Student: The target is a ChrR-like cupin domain-containing protein, with this sequence: MNPQPATPRFSCADAQALPWTPSACASGVQIKNLGKANGRAMQLVRFEPGTVFPNHLHTGPEFIYMLEGEAVQNGQRLLPGWVGIAEAGTVENGFRSDTGCVFLLTYDVAQRFC

The starting minibinder is: SLRERLKEALQRVIDELEQAKNVDRKLYDELVSLEEQLFGEENMSAEKMAKLISEIEERIEEMLEGISEEDRRRVEKALLAFKEVLIDYGFLPN

Folding the sequences together gives this model.
């Protein structure tokens, strides 16, 4: 059975009113889902102090914008206002936050999770 | 519930693979076993959850390589829907 196409919609949300939830697959990480549309997703991500994200291969592009605190990604210190752009095929070789941080993350849904 | 939604979405991927021609039956049986492991433990650690989901994704991708383009498109649509539920469940890209 073929589902009918969804009618295009406008939507918005106050991110401050959305809940933080623990990530189901990454210890020390909390997620705030901001929205999904047309195969793209947007999240706020919060690292607790001392969080280390394991090395991994990016199977799709990822864009981050640092909002609070700081992290080190591949040896580069990311402060509020910094951006990170990972093209598909790059290897994340250490992403950690000693102090904790919050960043905006966008990516394509059609990539690997965990 | 989100857990029920995740199980239903993964089951749709499994059902579409079952209907595809030339599916690798050993990989299919492994995928079904992984589904049973994922939903058979209530208080799974984030690390174990991540490992199971990664293995599930890998088995699906391997099976996609061996089936027709028409079947692949159908399975990929279900797979995309499953990944959207993963996001709602609190997953983030690797």
């Amino acid at each position: 059975m073929n589902p009918q196409p969804a009618t295009p919609r406008f939507s918005c949300a106050d991110a401050q009113a959305l809940p933080w939830t623990p990530s189901a697959c990454a210890s020390g990480v909390q997620i705030k889902n901001l929205g999904k549309a047309n195969g793209r997703a947007m999240q706020l991500v919060r690292f607790e102090p001392g969080t280390v994200f394991p090395n991994h291969l990016h199977t799709g592009p990822e864009f981050i914008y640092m909002l609070e605190g700081e992290a080190v990604q591949n040896g580069q210190r990311l402060l509020p206002g910094w951006v990170g752009i990972a093209e598909a095929g790059t290897v994340e070789n250490g992403f950690r936050s000693d102090t904790g941080c919050v960043f905006l993350l966008t990516y394509d849904v059609a990539q690997r999770f965990c | 519930s989100l857990r029920e939604r995740l199980k239903e979405a993964l089951q749709r991927v499994i059902d579409e693979l079952e209907q595809a021609k030339n599916v690798d039956r050993k990989l299919y049986d492994e995928l079904v076993s992984l589904e049973e492991q994922l939903f058979g433990e209530e208080n799974m650690s984030a690390e174990k959850m991540a490992k199971l989901i990664s293995e599930i994704e890998e088995r699906i991708e391997e099976m996609l390589e061996g089936i027709s383009e028409e079947d692949r498109r159908r399975v990929e649509k279900a797979l995309l829907a499953f990944k959207e539920v993963l996001i709602d469940y609190g997953f983030l890209p690797n």

Tutor: All structures and outcomes here come from computational prediction, not from measurement.

Student: What does changing the binder's Ala50 to Gly do?

Tutor: Predicted binding is essentially unchanged, so the starting design remains the parent. Ala50, in helix 3, rests against the target's Cys25 and Cys114. Glycine only grazes them, suggesting that the methyl group contributes little.

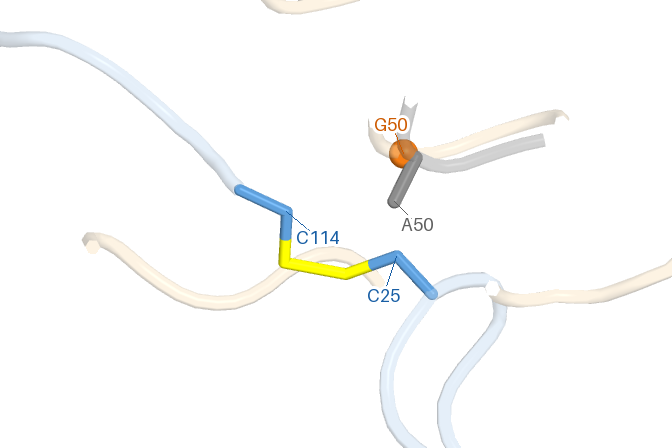
Ala50 to Gly beside target Cys25 and Cys114, with the old side chain gray, the new orange and target residues blue. In every panel, a dashed line is a polar contact in that particular model; some don't hold up in repeat predictions, and the text doesn't count them.

Student: What about Met49 to Phe, Ile53 to Phe, Lys77 to Trp and Ile87 to Met?

Tutor: This candidate is predicted to weaken binding greatly and is dropped. The new rings at 53 and 77 reach the target's Phe113 and Pro3. In helix 4, however, Met87 loses isoleucine's contacts with target Tyr107 and Val109, while gaining Ala41. A branched side chain may fit better there, though no substitution is isolated.

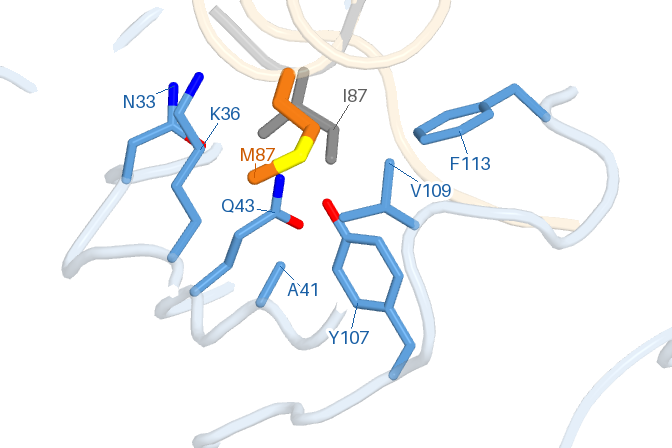
Ile87 to Met near target Lys36, Ala41, Tyr107, Val109 and Phe113.

Student: And Ala46 to Gln, Ala50 to Met and Asp88 to Pro?

Tutor: Predicted binding is far weaker, so the parent stays. No reliable complex emerges, leaving only inference. Both alanines lie against the target's Cys25, where longer side chains may crowd. Proline removes Asp88's salt bridge to target Lys36 and could distort helix 4.

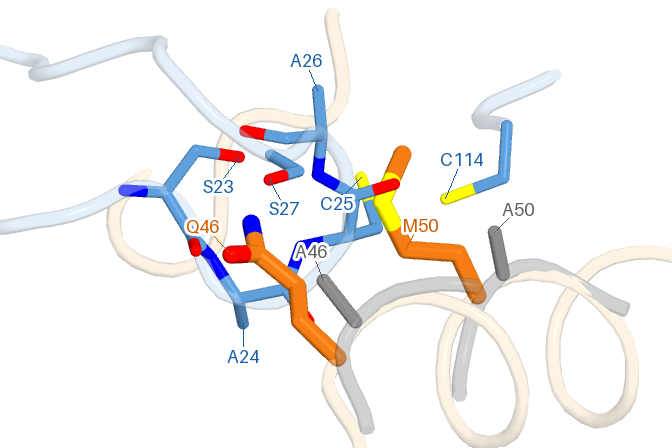
Ala46 to Gln and Ala50 to Met, overlaid on the parent's pose near target Cys25, Ala26 and Cys114.

Student: How does Leu80 to Phe fare?

Tutor: It is predicted to strengthen binding and becomes the parent. In helix 4, leucine touches the target's Val109 and Ala110; phenylalanine keeps Val109 and trades Ala110 for Gly39. The flat ring may suit the backbone that glycine leaves exposed.

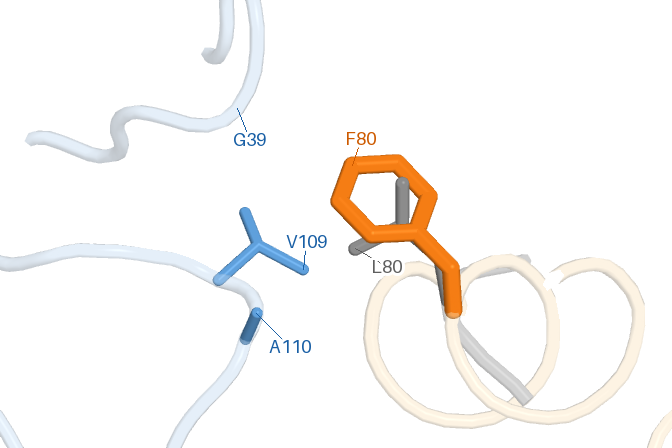
Leu80 to Phe beside target Gly39, Val109 and Ala110.

Student: What happens with Ala46 to Pro, Glu57 to Gln, Ile87 to Val and Gly90 to Pro?

Tutor: Together they are predicted to weaken binding sharply, and are discarded. The binder's placement is uncertain. In the parent, Gly90 begins the tail and makes backbone hydrogen bonds with the target's Ser23 and Ala24. Proline restricts the backbone and lacks an amide hydrogen, so it may disrupt this pairing. Valine might also underfill Ile87's site.

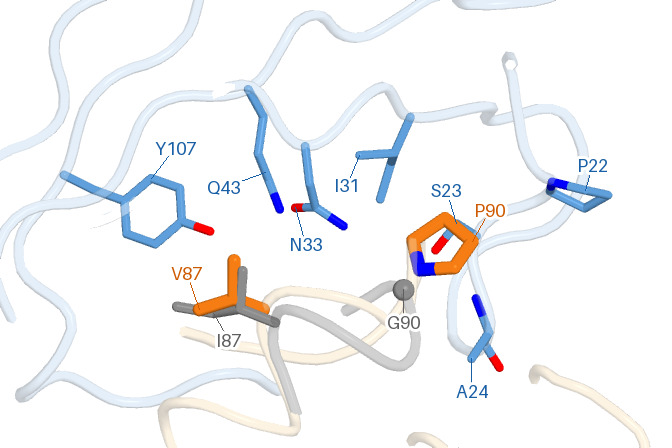
Ile87 to Val and Gly90 to Pro, overlaid on the parent's pose near target Ser23, Ala24, Asn33 and Tyr107.

Student: What of Ala46 to Gly, Leu86 to Ala, Tyr89 to Trp and Pro93 to Asp?

Tutor: Again predicted binding falls steeply, without a dependable structure, and the parent stands. The tail's Pro93 normally nestles among the target's Glu62, Leu105, Tyr107, Gln111 and Phe113. Aspartate would bring negative charge near that glutamate and several nonpolar groups. Shortening Leu86 could also cost its contact with target Phe113.

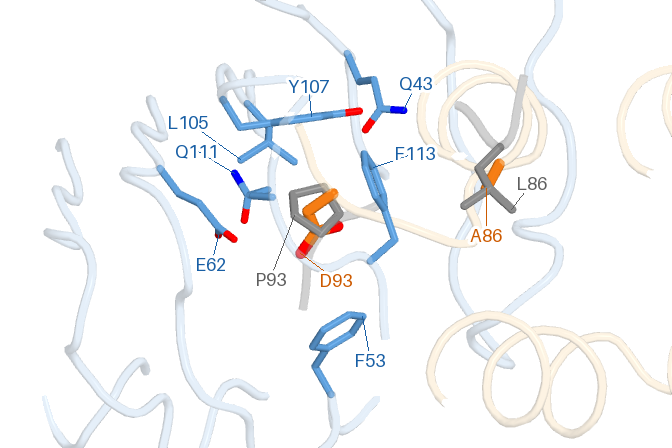
Pro93 to Asp and Leu86 to Ala, overlaid on the parent's pose near target Glu62, Tyr107 and Phe113.

Student: Suppose we combine Ala46 to Pro, Glu57 to Gln and Leu86 to Met?

Tutor: These are predicted to strengthen binding, and all carry forward. Pro46, at the start of helix 3 where proline fits readily, adds the target's Ser27 to its contacts with Cys25 and Ala26. Gln57 gives up the salt bridge to target Arg112 but still hydrogen-bonds to Phe113's backbone. Met86 keeps touching that phenylalanine. The earlier loss involving Pro46 and Gln57 therefore probably arose from Val87 or Pro90.

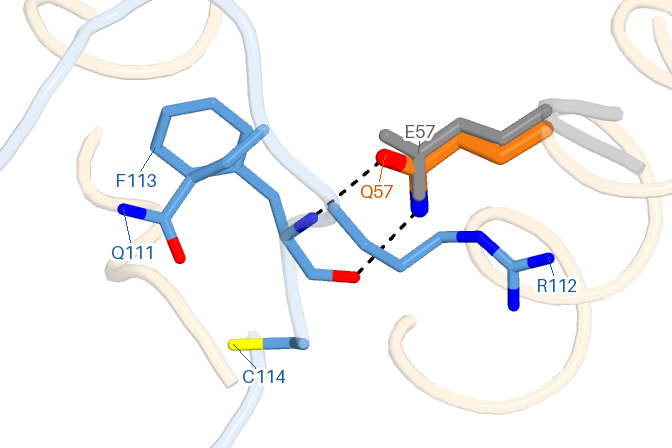
Glu57 to Gln beside target Arg112 and Phe113.

Student: What follows from Arg5 to Glu, Gln37 to Arg, Met63 to Leu and Leu92 to Lys?

Tutor: The set is predicted to weaken binding and is not kept. Only position 92 contacts the target steadily. Lysine retains leucine's contacts with target Ile31 and Phe53 and adds Val45 and Leu105, but a charge among such oily groups may be costly. Gly90 also loses its bond to target Ser23.

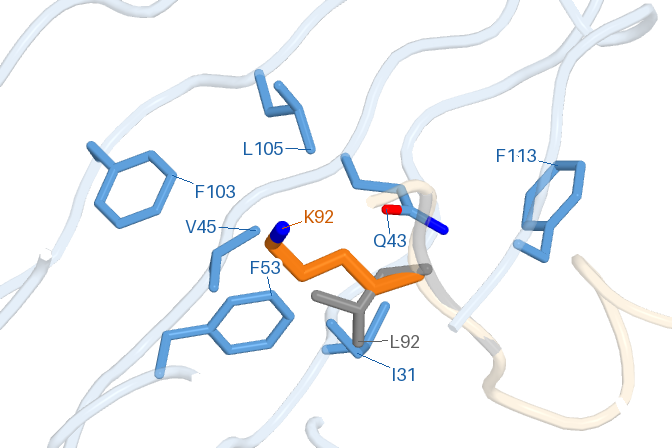
Leu92 to Lys among target Ile31, Val45, Phe53 and Leu105.

Student: And Pro46 to Arg, Lys83 to Arg, Met86 to Leu and Ile87 to Arg?

Tutor: Predicted binding drops drastically, so we keep the parent. With no trustworthy arrangement to inspect, Arg87 is only a suspect: it would put a long, charged side chain against the target's Tyr107, Val109 and Phe113, near positive Lys36.

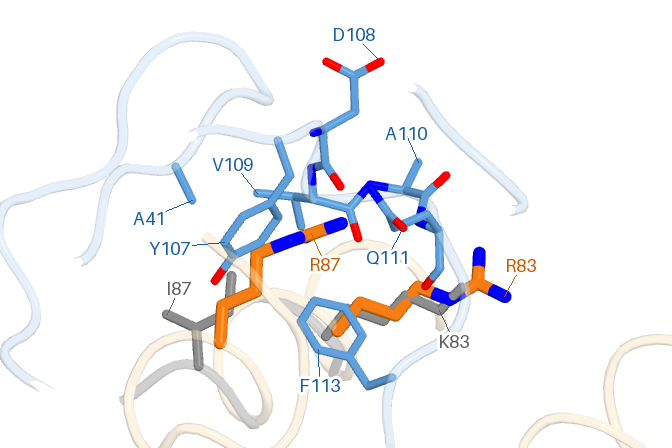
Ile87 to Arg and Lys83 to Arg, overlaid on the parent's pose near target Tyr107, Val109 and Phe113.

Student: What if we return Phe80 to Leu?

Tutor: Predicted binding hardly moves, and Phe80 stays. Leucine again touches the target's Ala110 instead of Gly39, keeping Val109. The ring's earlier advantage thus seems to depend on the rest of the binder.

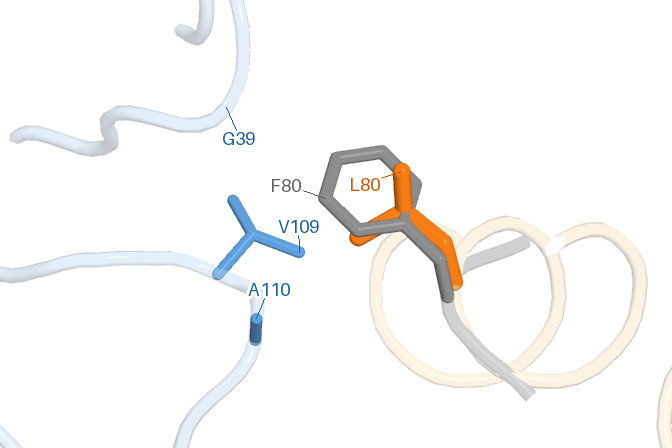
Phe80 to Leu beside target Gly39, Val109 and Ala110.

Student: How about Ser45 to Glu, Gln57 to Glu, Val85 to Ala and Met86 to Leu?

Tutor: No real change in binding is predicted, and the parent holds. Glu57 regains its salt bridge to the target's Arg112 while the binder's Glu58 loses its own. Leu86 still meets target Phe113; positions 45 and 85 make no lasting contact. Reverting 57 and 86 without cost hints that Pro46 drove the earlier gain, without proving it.

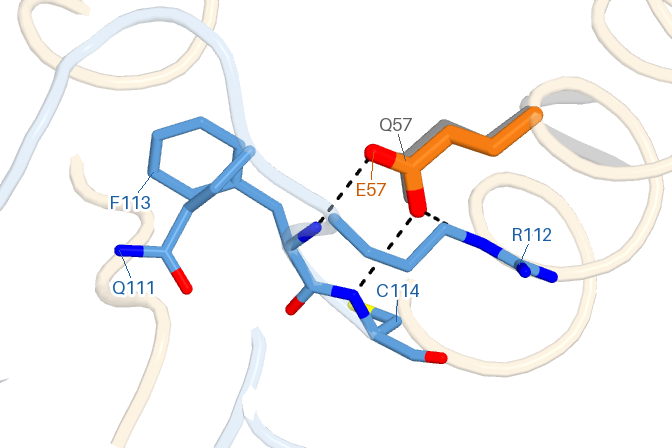
Gln57 to Glu beside target Arg112, Phe113 and Cys114.

Student: What do Lys77 to Gly, Lys83 to Glu and Pro93 to Val give?

Tutor: They are predicted to weaken binding severely and are set aside. In helix 4, Glu83 loses lysine's hydrogen bond to the backbone of target Gln111; a carboxylate cannot donate one. Val93 no longer reaches target Leu105, and the neighboring tail loses hydrogen bonds to target Gln43, Arg112 and Cys114. Proline's rigidity may hold that tail in place.

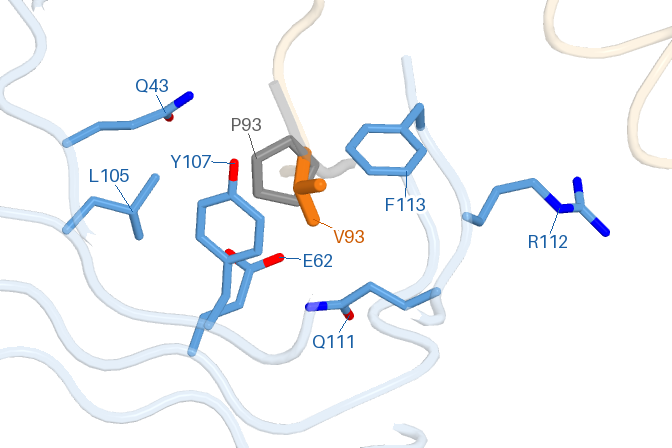
Pro93 to Val among target Glu62, Leu105, Tyr107 and Phe113.

Student: What does Glu58 to Tyr do alone?

Tutor: It leaves predicted binding about level and is not adopted. Tyrosine gives up this helix 3 position's salt bridge to the target's Arg112, which therefore looks dispensable, perhaps because the binder's Glu61 also pairs with that arginine.

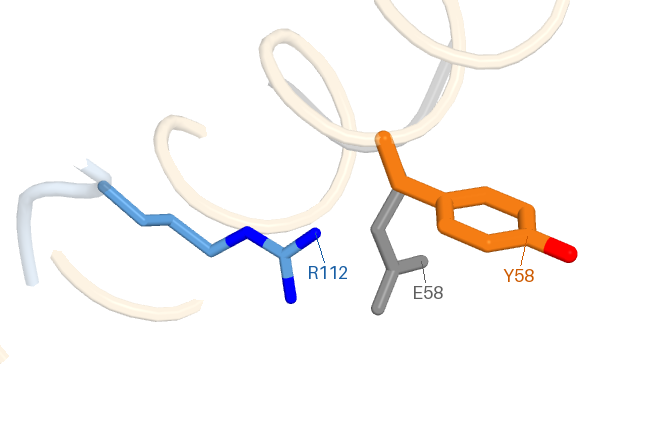
Glu58 to Tyr near target Arg112.

Student: And Glu47 to Ile, Glu58 to Asp, Lys83 to Gln and Tyr89 to Ser?

Tutor: The parent stays, with comparable binding predicted. Ile47 loses a hydrogen bond to the target's Ser27, and Ser89 only brushes Ala24, which tyrosine lay against. Asp58 preserves the salt bridge. Gln83 still hydrogen-bonds to the backbone of target Gln111, suggesting that position 83 needs a donor more than a charge.

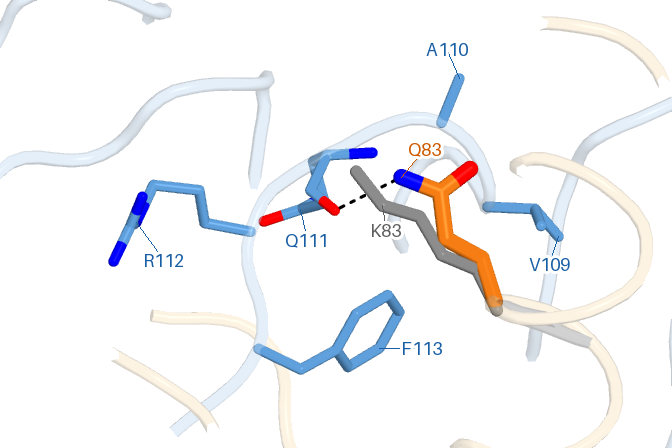
Lys83 to Gln beside target Val109, Ala110, Gln111 and Phe113.

Student: What about Glu58 to Arg, Glu61 to Asp and Lys77 to Ile?

Tutor: Predicted binding is much the same, so none is retained. Arg58 cannot form the salt bridge with the target's Arg112, but Asp61 maintains its own, which may suffice. Ile77 loses only a glancing contact with target Met1.

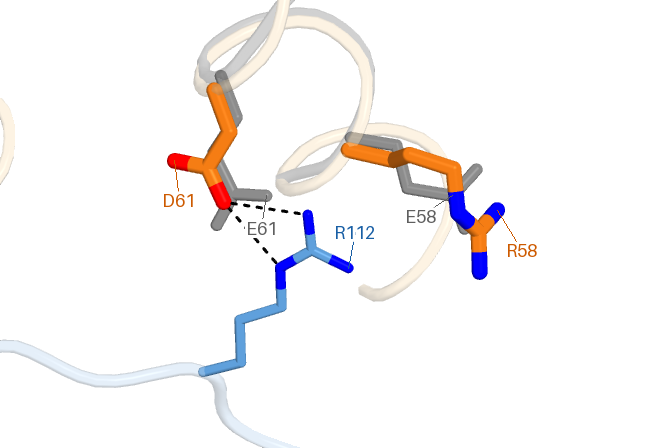
Glu61 to Asp and Glu58 to Arg near target Arg112.

Student: How do Ala50 to Gly, Glu76 to Lys, Lys77 to Arg and Leu92 to Ile compare?

Tutor: They make little difference to predicted binding, and the parent continues. Ile92 trades side-chain contact with the target's Ile31 for Cys114, keeping Phe53 and the backbone hydrogen bond to Cys114. Another nonpolar residue seems acceptable here. Gly50 again loosens contact with target Cys25, while 76 and 77 have no steady partners.

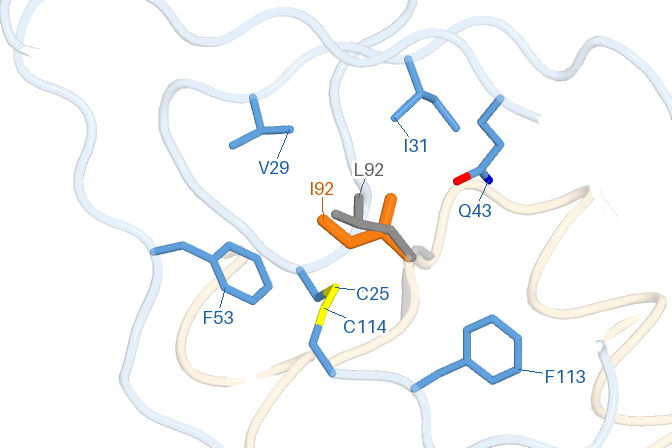
Leu92 to Ile near target Ile31, Phe53 and Cys114.

Student: What happens with Met49 to Arg, Glu58 to Asp, Lys83 to Asn and Leu92 to His?

Tutor: This candidate is predicted to strengthen binding and becomes the parent. Arg49, in helix 3, hydrogen-bonds to the backbone of target Ala24, which methionine only skimmed. Asn83 bonds to the backbone of target Val109 as well as Gln111. His92 keeps leucine's contacts, adds target Cys25 and hydrogen-bonds to Ser23, though Gly90 loses that partner. Asp58 retains the salt bridge. The new hydrogen bonds plausibly help, but none can be credited alone.

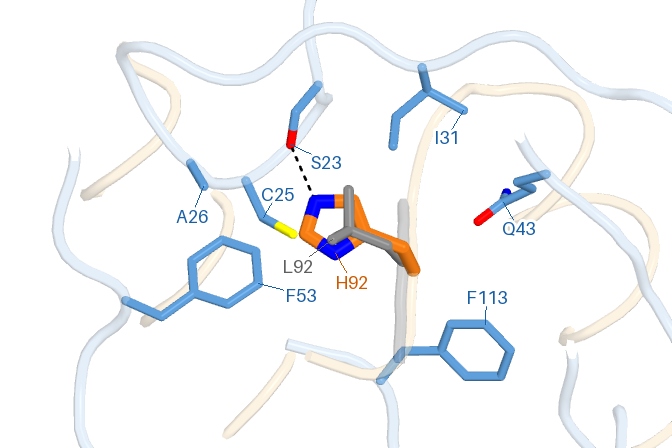
Leu92 to His among target Ser23, Cys25, Ile31 and Phe53.

Student: And Glu47 to Asp, Arg49 to Lys, Gln57 to Met and Pro93 to Asn?

Tutor: They are predicted to weaken binding, so the parent remains. Asp47, Lys49 and Met57 lose hydrogen bonds to the backbones of target Ser27, Ala24 and Phe113, respectively. Asn93 gains a bond to target Glu62 but leaves Leu105 and Tyr107. Any of these losses could contribute.

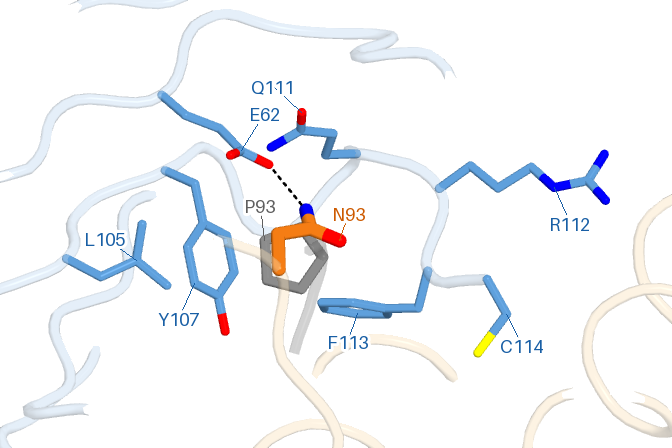
Pro93 to Asn among target Glu62, Leu105, Tyr107 and Phe113.

Student: Which design is best overall?

Tutor: The one carrying Pro46, Arg49, Gln57, Asp58, Phe80, Asn83, Met86 and His92. Its modelled interface is confident, and it is predicted to bind far more strongly than the start: SLRERLKEALQRVIDELEQAKNVDRKLYDELVSLEEQLFGEENMSPEKRAKLISEIQDRIEEMLEGISEEDRRRVEKALFAFNEVMIDYGFHPN

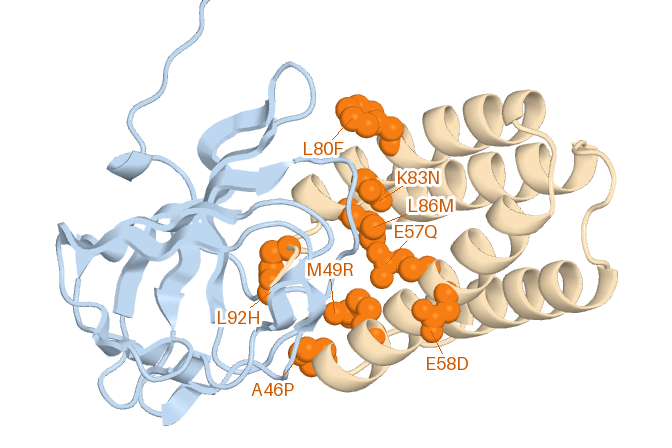
The final complex, with the target pale blue, the binder pale orange and side chains differing from the start as orange spheres.

Student: What does this target want from a binder?

Tutor: The predictions favor a closely fitted helix 4 and tail, supported by helix 3. Keep Ile87 against the target's Tyr107, Val109 and Phe113, Pro93 against its Leu105 and Tyr107, and Gly90 paired with its Ala24. Every candidate replacing one of these fares worse, although always alongside other substitutions.

They also favor a hydrogen-bond donor such as Asn at 83, Arg at 49, Gln or Glu at 57, and His or a branched nonpolar residue at 92. Phe or Leu suits 80, Met or Leu suits 86, Pro suits 46, and a small residue suits 50. Retain an acid near target Arg112, though position 58 is permissive. Avoid charges at 87, 92 and 93, an acid at 83, and proline at 88 or 90.